User: The target is Phospholipase B-like, from Euteleostomi.

Target sequence: MDLVILPAGLGLVGIDRVPRISLARFWVGRWKWPLKPSSGQKTNDSLLWSSRCDRPSCRACVLPGYENIYFAHSSWFTYAATLRIFKHWDFRITDPQTKTGRASFSSYPGLLISLDDFYMLGSGLIMLQTTNSVFNLSLLKQVVPESLLAWERVRIANMMADSGKTWAQTFEKQNSGTYNNQYMILDTKKIKLRRSIEDGTLYIIEQVPNLVEYSDQTTILRKGYWPSYNIPFHNAIYNMSGYREYVQKYGLDFSYEMAPRAKIFRRDQGKVTDIESMKHIMRYNNYKKDPYAKHNPCNTICCRQDLNYKTPVPAGCYDSKVADINMAAKFTVYAINGPPVEKGLPIFSWVHFNKTTHQGLPESYNFDFVTMKPVL

Starting minibinder: MSEYIKEQLQIFKDQLKRFGKKFKNSAIYRILKYAIVIELLQMSGYYEFSEEDIEILEELLDL

Expert: All structures and binding outcomes here are computed predictions, not laboratory measurements.

User: In the first trial, is the binder replacement Phe19→Glu predicted to strengthen or weaken binding?

Expert: It is predicted to weaken it, so the starting design remains the parent, the best design so far. In helix 1, Phe19 rests against target Glu146, Ser147, Leu148 and Gln174. The variant cannot be placed reliably, but a carboxylate probably suits this partly greasy, partly acidic patch poorly.

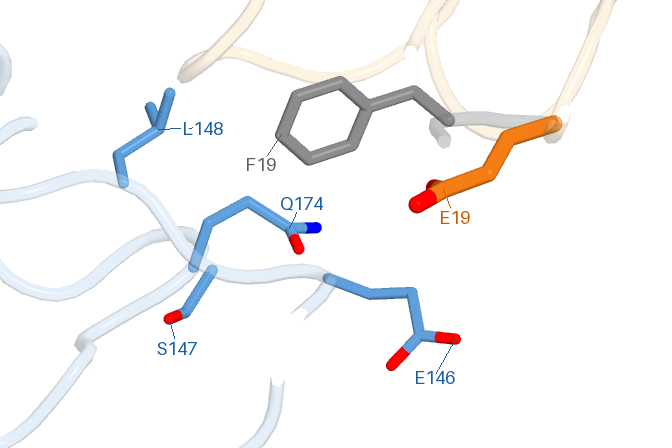
Phe19→Glu laid onto the parent's pose, with the old side chain gray, the new one orange, and target Glu146, Ser147, Leu148 and Gln174 blue. These views use one predicted model apiece and draw its polar contacts as dashes; some don't hold up in repeat predictions, and the text doesn't count them.

User: What happens to binding if we go with Ile31→His?

Expert: Predicted binding improves greatly, making this the parent. In helix 2, Ile31 touches target Asp95, Ile156, Met159 and Met160. Histidine keeps those neighbors, reaches target Gln97 and hydrogen-bonds to Thr98, suggesting that its polar ring suits a boundary between greasy and polar surfaces. The binder shifts, and its Arg30 gains a hydrogen bond to target Gln97 while nearing the like-charged target Arg20.

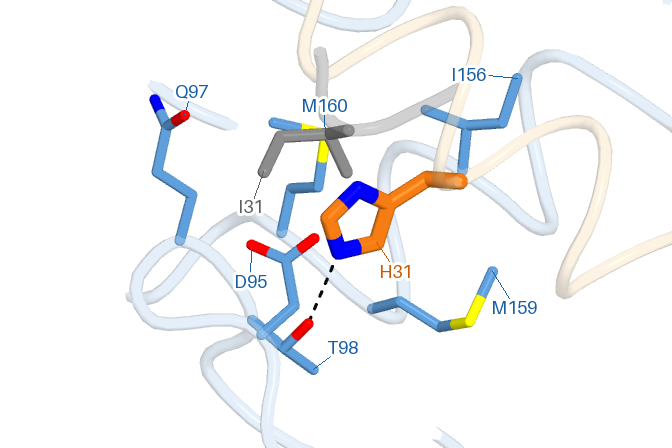
Ile31→His among target Asp95, Gln97, Thr98, Ile156, Met159 and Met160.

User: Does Phe12→Glu with Leu41→Ile give the target a stronger partner?

Expert: No, a weaker one is predicted, and the parent stays. In helix 1, Phe12 lies against target Trp151, whereas Glu12 loses that contact and sits near target Glu152, which may repel it. In helix 2, Ile41 keeps target Phe91 but loses Ile15. Either replacement could be responsible.

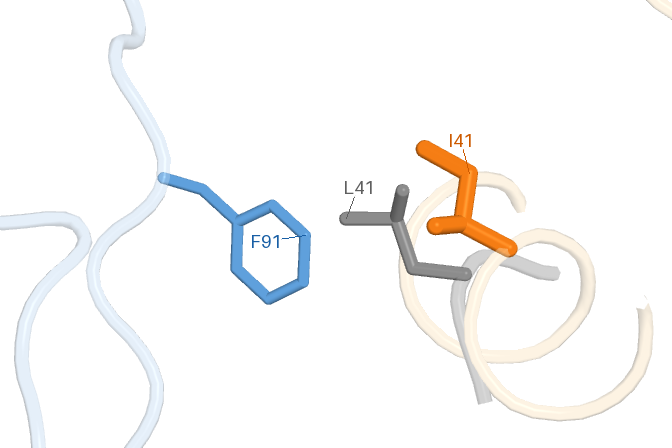
Leu41→Ile beside target Phe91, with the parent laid onto the new pose.

User: Following Leu32→Lys and Ile54→Val, how does the binder compare with the parent?

Expert: It is predicted to bind far worse, so neither is kept. Leu32 in helix 2 nestles against target Leu148, Glu152 and Ile156, while Ile54 in helix 3 meets target Val13. Burying lysine's charge could be costly, but the variant's placement is too uncertain to read contacts, and valine may contribute.

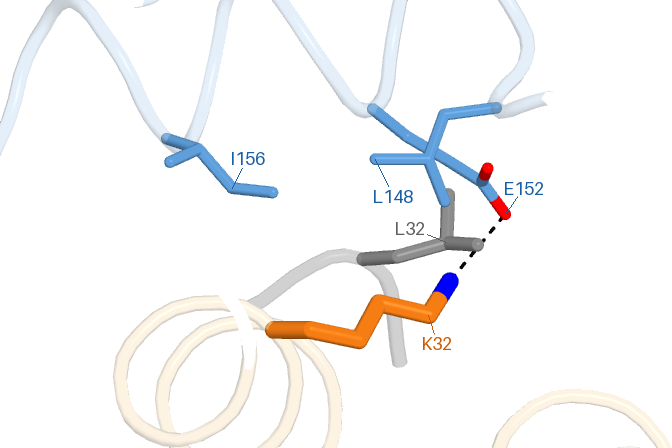
Leu32→Lys with target Leu148, Glu152 and Ile156.

User: Are Gln8→Asn, Arg18→Gln and Glu39→Ile together predicted to strengthen or weaken binding?

Expert: They are predicted to weaken it and are dropped. In helix 1, position 8 loses a glancing contact with target Leu112, and position 18 trades packing against target Pro145 for a brush with Glu146. In helix 2, Ile39 still meets target Leu112 and Trp151 in a shifted pose, but the salt bridge to Arg155 disappears. Depriving that arginine of a polar partner may be part of the cost.

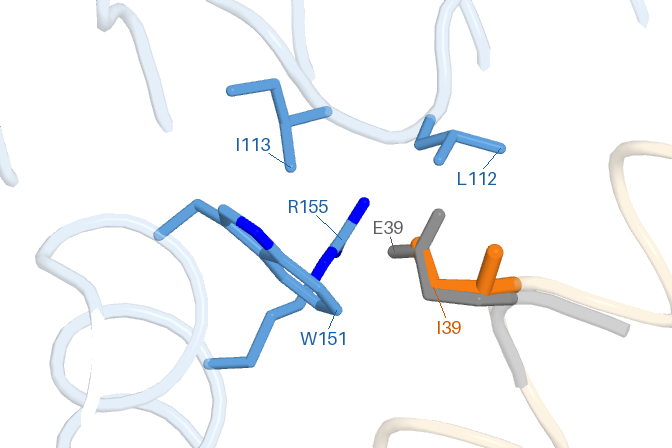
Glu39→Ile with target Leu112, Ile113, Trp151 and Arg155.

User: What happens with Gln8→Ile and Gln42→Asp?

Expert: Modelled binding improves, and both enter the parent. Ile8 settles against target Leu112, which glutamine only grazes. In helix 2, Asp42 turns a hydrogen bond with target Lys87 into a salt bridge and adds a hydrogen bond to its target neighbor Trp89. The binder shifts, bringing its Phe12 against target Leu112 and its Tyr47 against target Gly110. Both charge pairing and extra packing plausibly help.

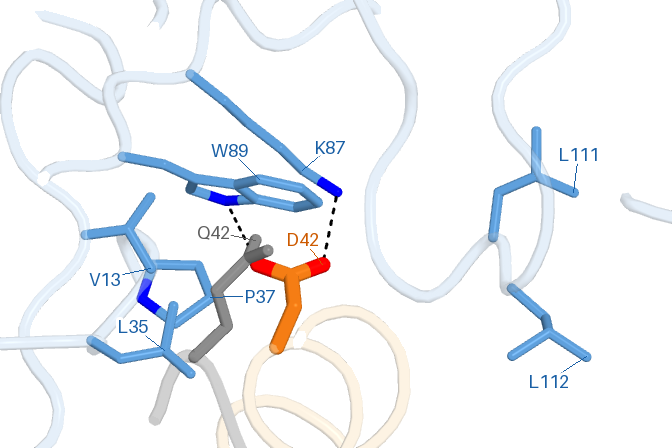
Gln42→Asp with target residues including Lys87, Trp89 and Leu112.

User: Would Ile28→Pro with His31→Ser make a stronger partner than the parent?

Expert: No, a far weaker one in the prediction, so the parent stands. The binder adopts a different pose, in which Pro28 keeps target Ile156 and Met160 but exchanges Lys173 for Met159. Ser31 hydrogen-bonds to target Arg155 and retains only Met159 among histidine's partners. Proline may disturb helix 2, and serine may be too small to fill histidine's place.

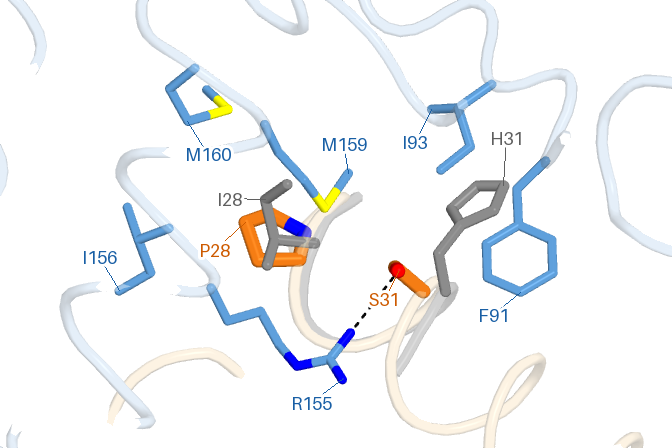
Ile28→Pro and His31→Ser near target Arg155, Ile156, Met159 and Met160, with the parent laid onto the new pose.

User: After Tyr47→Phe and Asp62→Asn, how does the binder compare?

Expert: It is expected to bind comparably, and the parent is unchanged. Despite a shift in pose, either ring at loop position 47 lies against target Gly110, so the hydroxyl seems dispensable. Position 62, in helix 3, makes no lasting target contact either way.

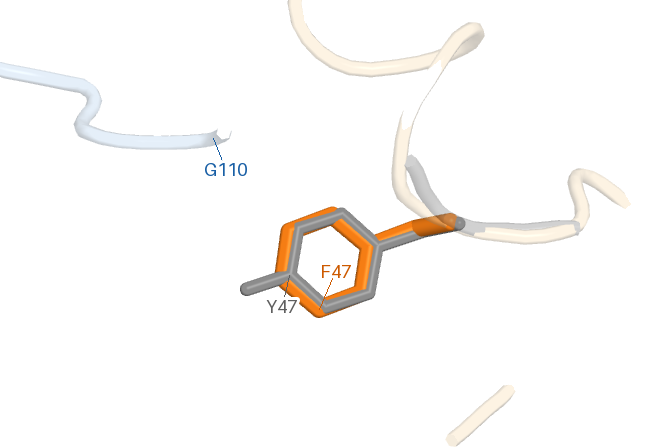
Tyr47→Phe beside target Gly110, with the parent laid onto the new pose.

User: Is Ile38→Leu predicted to strengthen or weaken binding?

Expert: Neither; predicted binding stays about the same, and Ile38 remains. The pose moves, but both isomers reach from helix 2 to target Trp89 and Phe91. These aromatic rings apparently accept either hydrophobic shape.

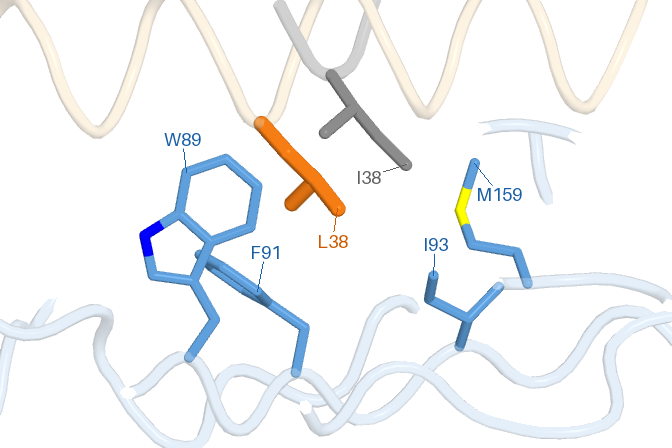
Ile38→Leu with target Trp89, Phe91, Ile93 and Met159.

User: What happens if we go with Phe12→Tyr and Leu32→Ile?

Expert: Predicted binding gets much weaker, and both are discarded. Tyr12 keeps phenylalanine's contacts with target Leu112 and Trp151. Ile32 keeps target Leu148 and Ile156 but loses Glu152, and in the shifted pose binder Arg18 hydrogen-bonds to the backbone of target Pro145. These modest changes do not explain so large a loss.

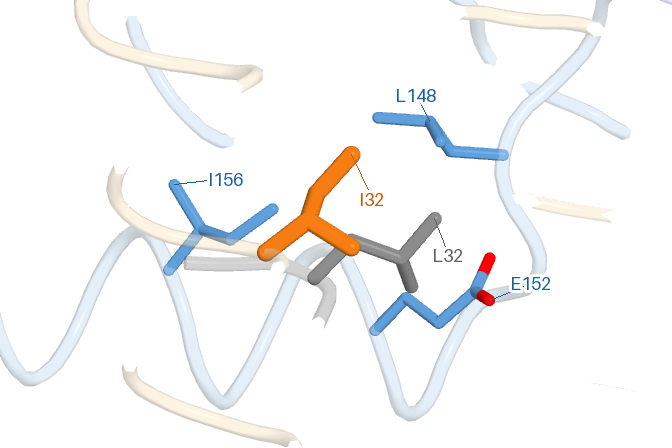
Leu32→Ile with target Leu148, Glu152 and Ile156.

User: Does His31→Glu give the target a stronger partner?

Expert: No, a far weaker one is predicted, so histidine stays. Glutamate still hydrogen-bonds to target Thr98 and touches Ile156 and Met160, but loses Gln97 and Met159 and puts a negative charge near Asp95. As the pose shifts, binder Leu32 also loses target Leu148. The hydrogen bond alone seems insufficient, with repulsion and reduced packing the likely costs.

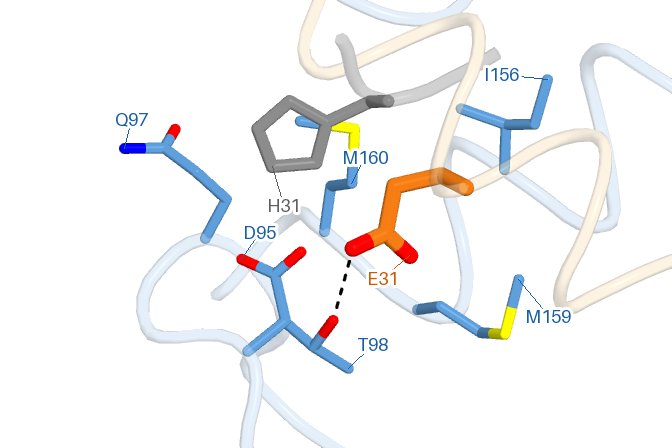
His31→Glu among target Asp95, Gln97, Thr98, Ile156, Met159 and Met160.

User: Following Gly45→Gln and Asp53→Ser, how does the binder compare with the parent?

Expert: It is predicted to bind better and becomes the parent. Late in helix 2, Gln45 brushes target Arg17 and Arg20, where glycine has no consistent partner. Position 53 in helix 3 has none before or after. The binder shifts, bringing its Tyr34 to target Leu3 and its Val37 to target Ile5, while its Phe12 and Glu39 leave target Leu112. Replacing glycine might steady the helix, but the contacts offer no clear explanation.

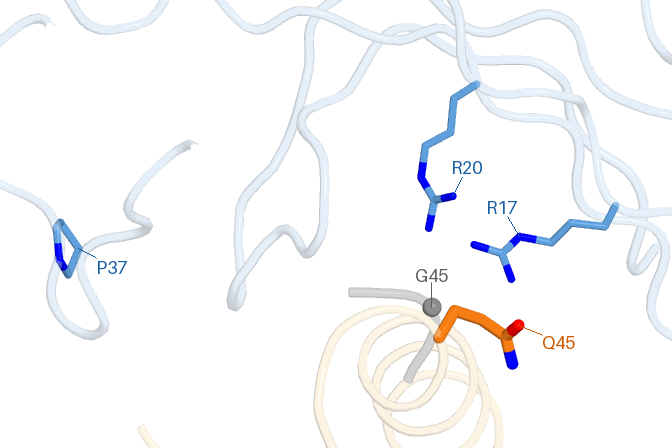
Gly45→Gln with target Arg17, Arg20 and Pro37.

User: Are Phe12→Leu, Glu39→Ser and Leu61→Ile predicted to strengthen or weaken binding?

Expert: They are predicted to strengthen it, and all are carried forward. Phe12 presses on target Ile113 and Trp151, whereas Leu12 only skims target Leu112, Trp151 and Glu152. Ser39 swaps the salt bridge with target Arg155 for a hydrogen bond and meets Trp151. Position 61 in helix 3 stays out of regular contact. Binder Ile28 gains target Leu148 as the pose shifts, and the contacts with target Leu3 and Ile5 lapse. Smaller side chains may let the helices seat better, though this trial isolates no replacement.

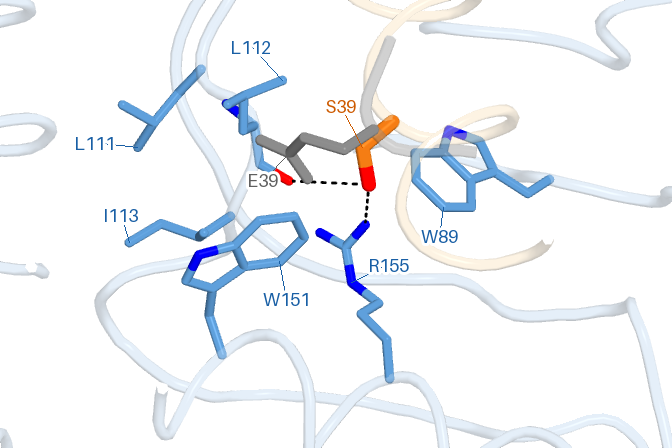
Glu39→Ser with target residues including Leu112, Trp151 and Arg155.

User: What happens to binding with Lys21→Arg?

Expert: Predicted binding is roughly unchanged, so Lys21 stays. Neither positive side chain engages the target steadily from this spot in helix 1. Binder Ile54 and Leu57 pick up target Leu12 and Val13, respectively, without evident benefit.

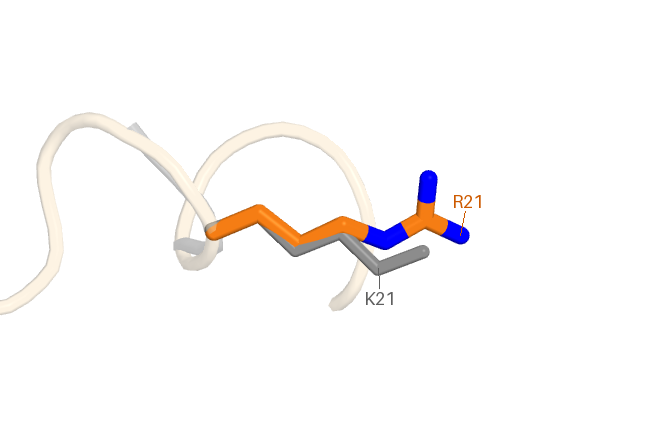
Lys21→Arg with the parent laid onto the new pose and no target residue near enough to draw.

User: Does Leu32→His give the target a stronger partner?

Expert: No, an equivalent one is predicted, and the parent keeps leucine. In a shifted pose, histidine preserves the contacts with target Leu148, Glu152 and Ile156 and adds a hydrogen bond to Glu152. That bond may just offset the cost of burying a polar ring.

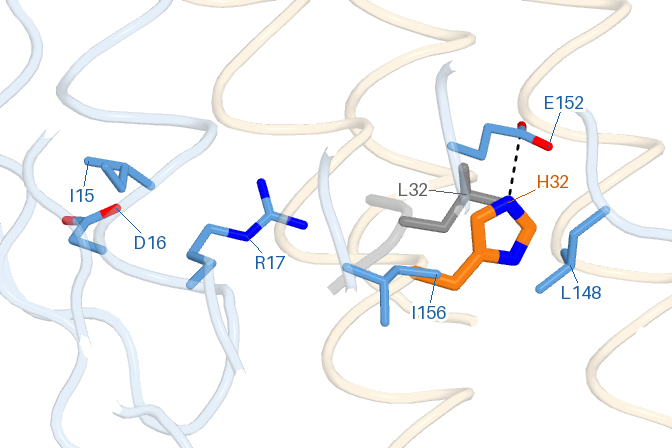
Leu32→His with target residues including Leu148, Glu152 and Ile156.

User: Following Phe19→Trp and Ser39→Glu, how does the binder compare?

Expert: It is predicted to bind worse, so neither is adopted. Trp19 adds target Glu146 and Ser147 to phenylalanine's partners, Leu148 and Gln174. Glu39 restores the salt bridge with target Arg155 and adds Trp89 and Leu112. However, the pose shifts and binder Ile28 loses target Leu148. The larger side chains may hinder seating despite touching more of the target.

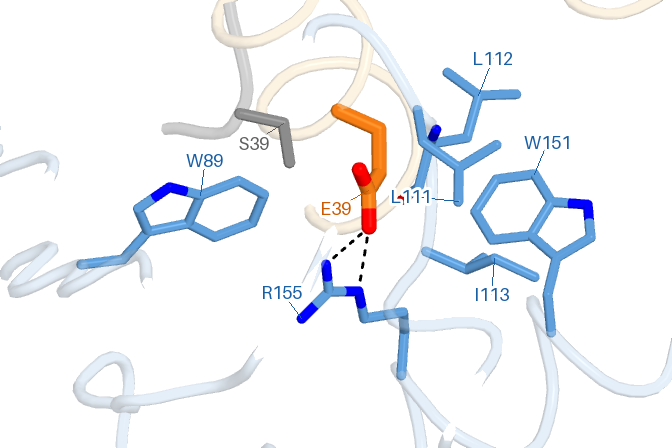
Ser39→Glu with target residues including Trp89, Leu112, Trp151 and Arg155.

User: Which design comes out best overall?

Expert: The current parent, which is predicted to bind far better than the start. It carries Gln8→Ile, Phe12→Leu, Ile31→His, Glu39→Ser, Gln42→Asp, Gly45→Gln, Asp53→Ser and Leu61→Ile.

Final sequence: MSEYIKEILQILKDQLKRFGKKFKNSAIYRHLKYAIVISLLDMSQYYEFSEESIEILEELIDL

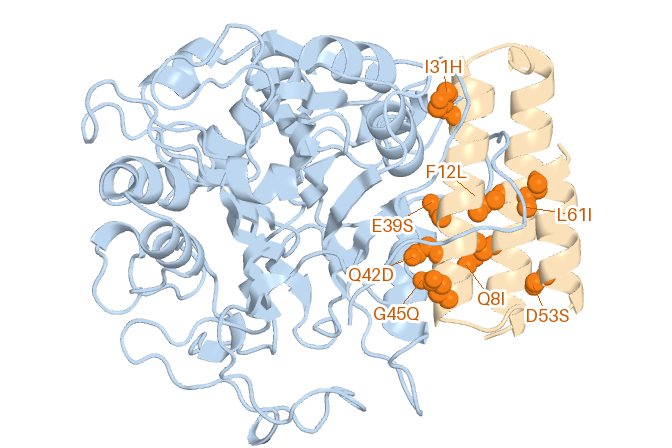
The final complex, with the target pale blue, the binder pale orange and side chains that differ from the start as orange spheres.

User: What does this target want from a binder?

Expert: The predictions favor an interface carried mainly by helix 2. The clearest preference is histidine at binder position 31, bonding to target Thr98 while covering Ile156, Met159 and Met160. They also favor aspartate at 42, facing target Lys87 and Trp89, and a small polar residue at 39, facing target Arg155, although both arrive alongside other replacements. Binder Arg30 and Tyr34 supply polar partners for target Asp95.

Hydrophobic packing comes from binder Phe19, Ile28 and Leu32 around target Leu148, and from binder Ile38 against target Trp89 and Phe91. Histidine is tolerated at 32 and leucine at 38.

The predictions disfavor glutamate at binder positions 19 and 31, both near target acids. With less certainty, because the replacements come in groups, they argue against glutamate or tyrosine at 12, tryptophan at 19, proline at 28, serine at 31, lysine or isoleucine at 32, and isoleucine at 39.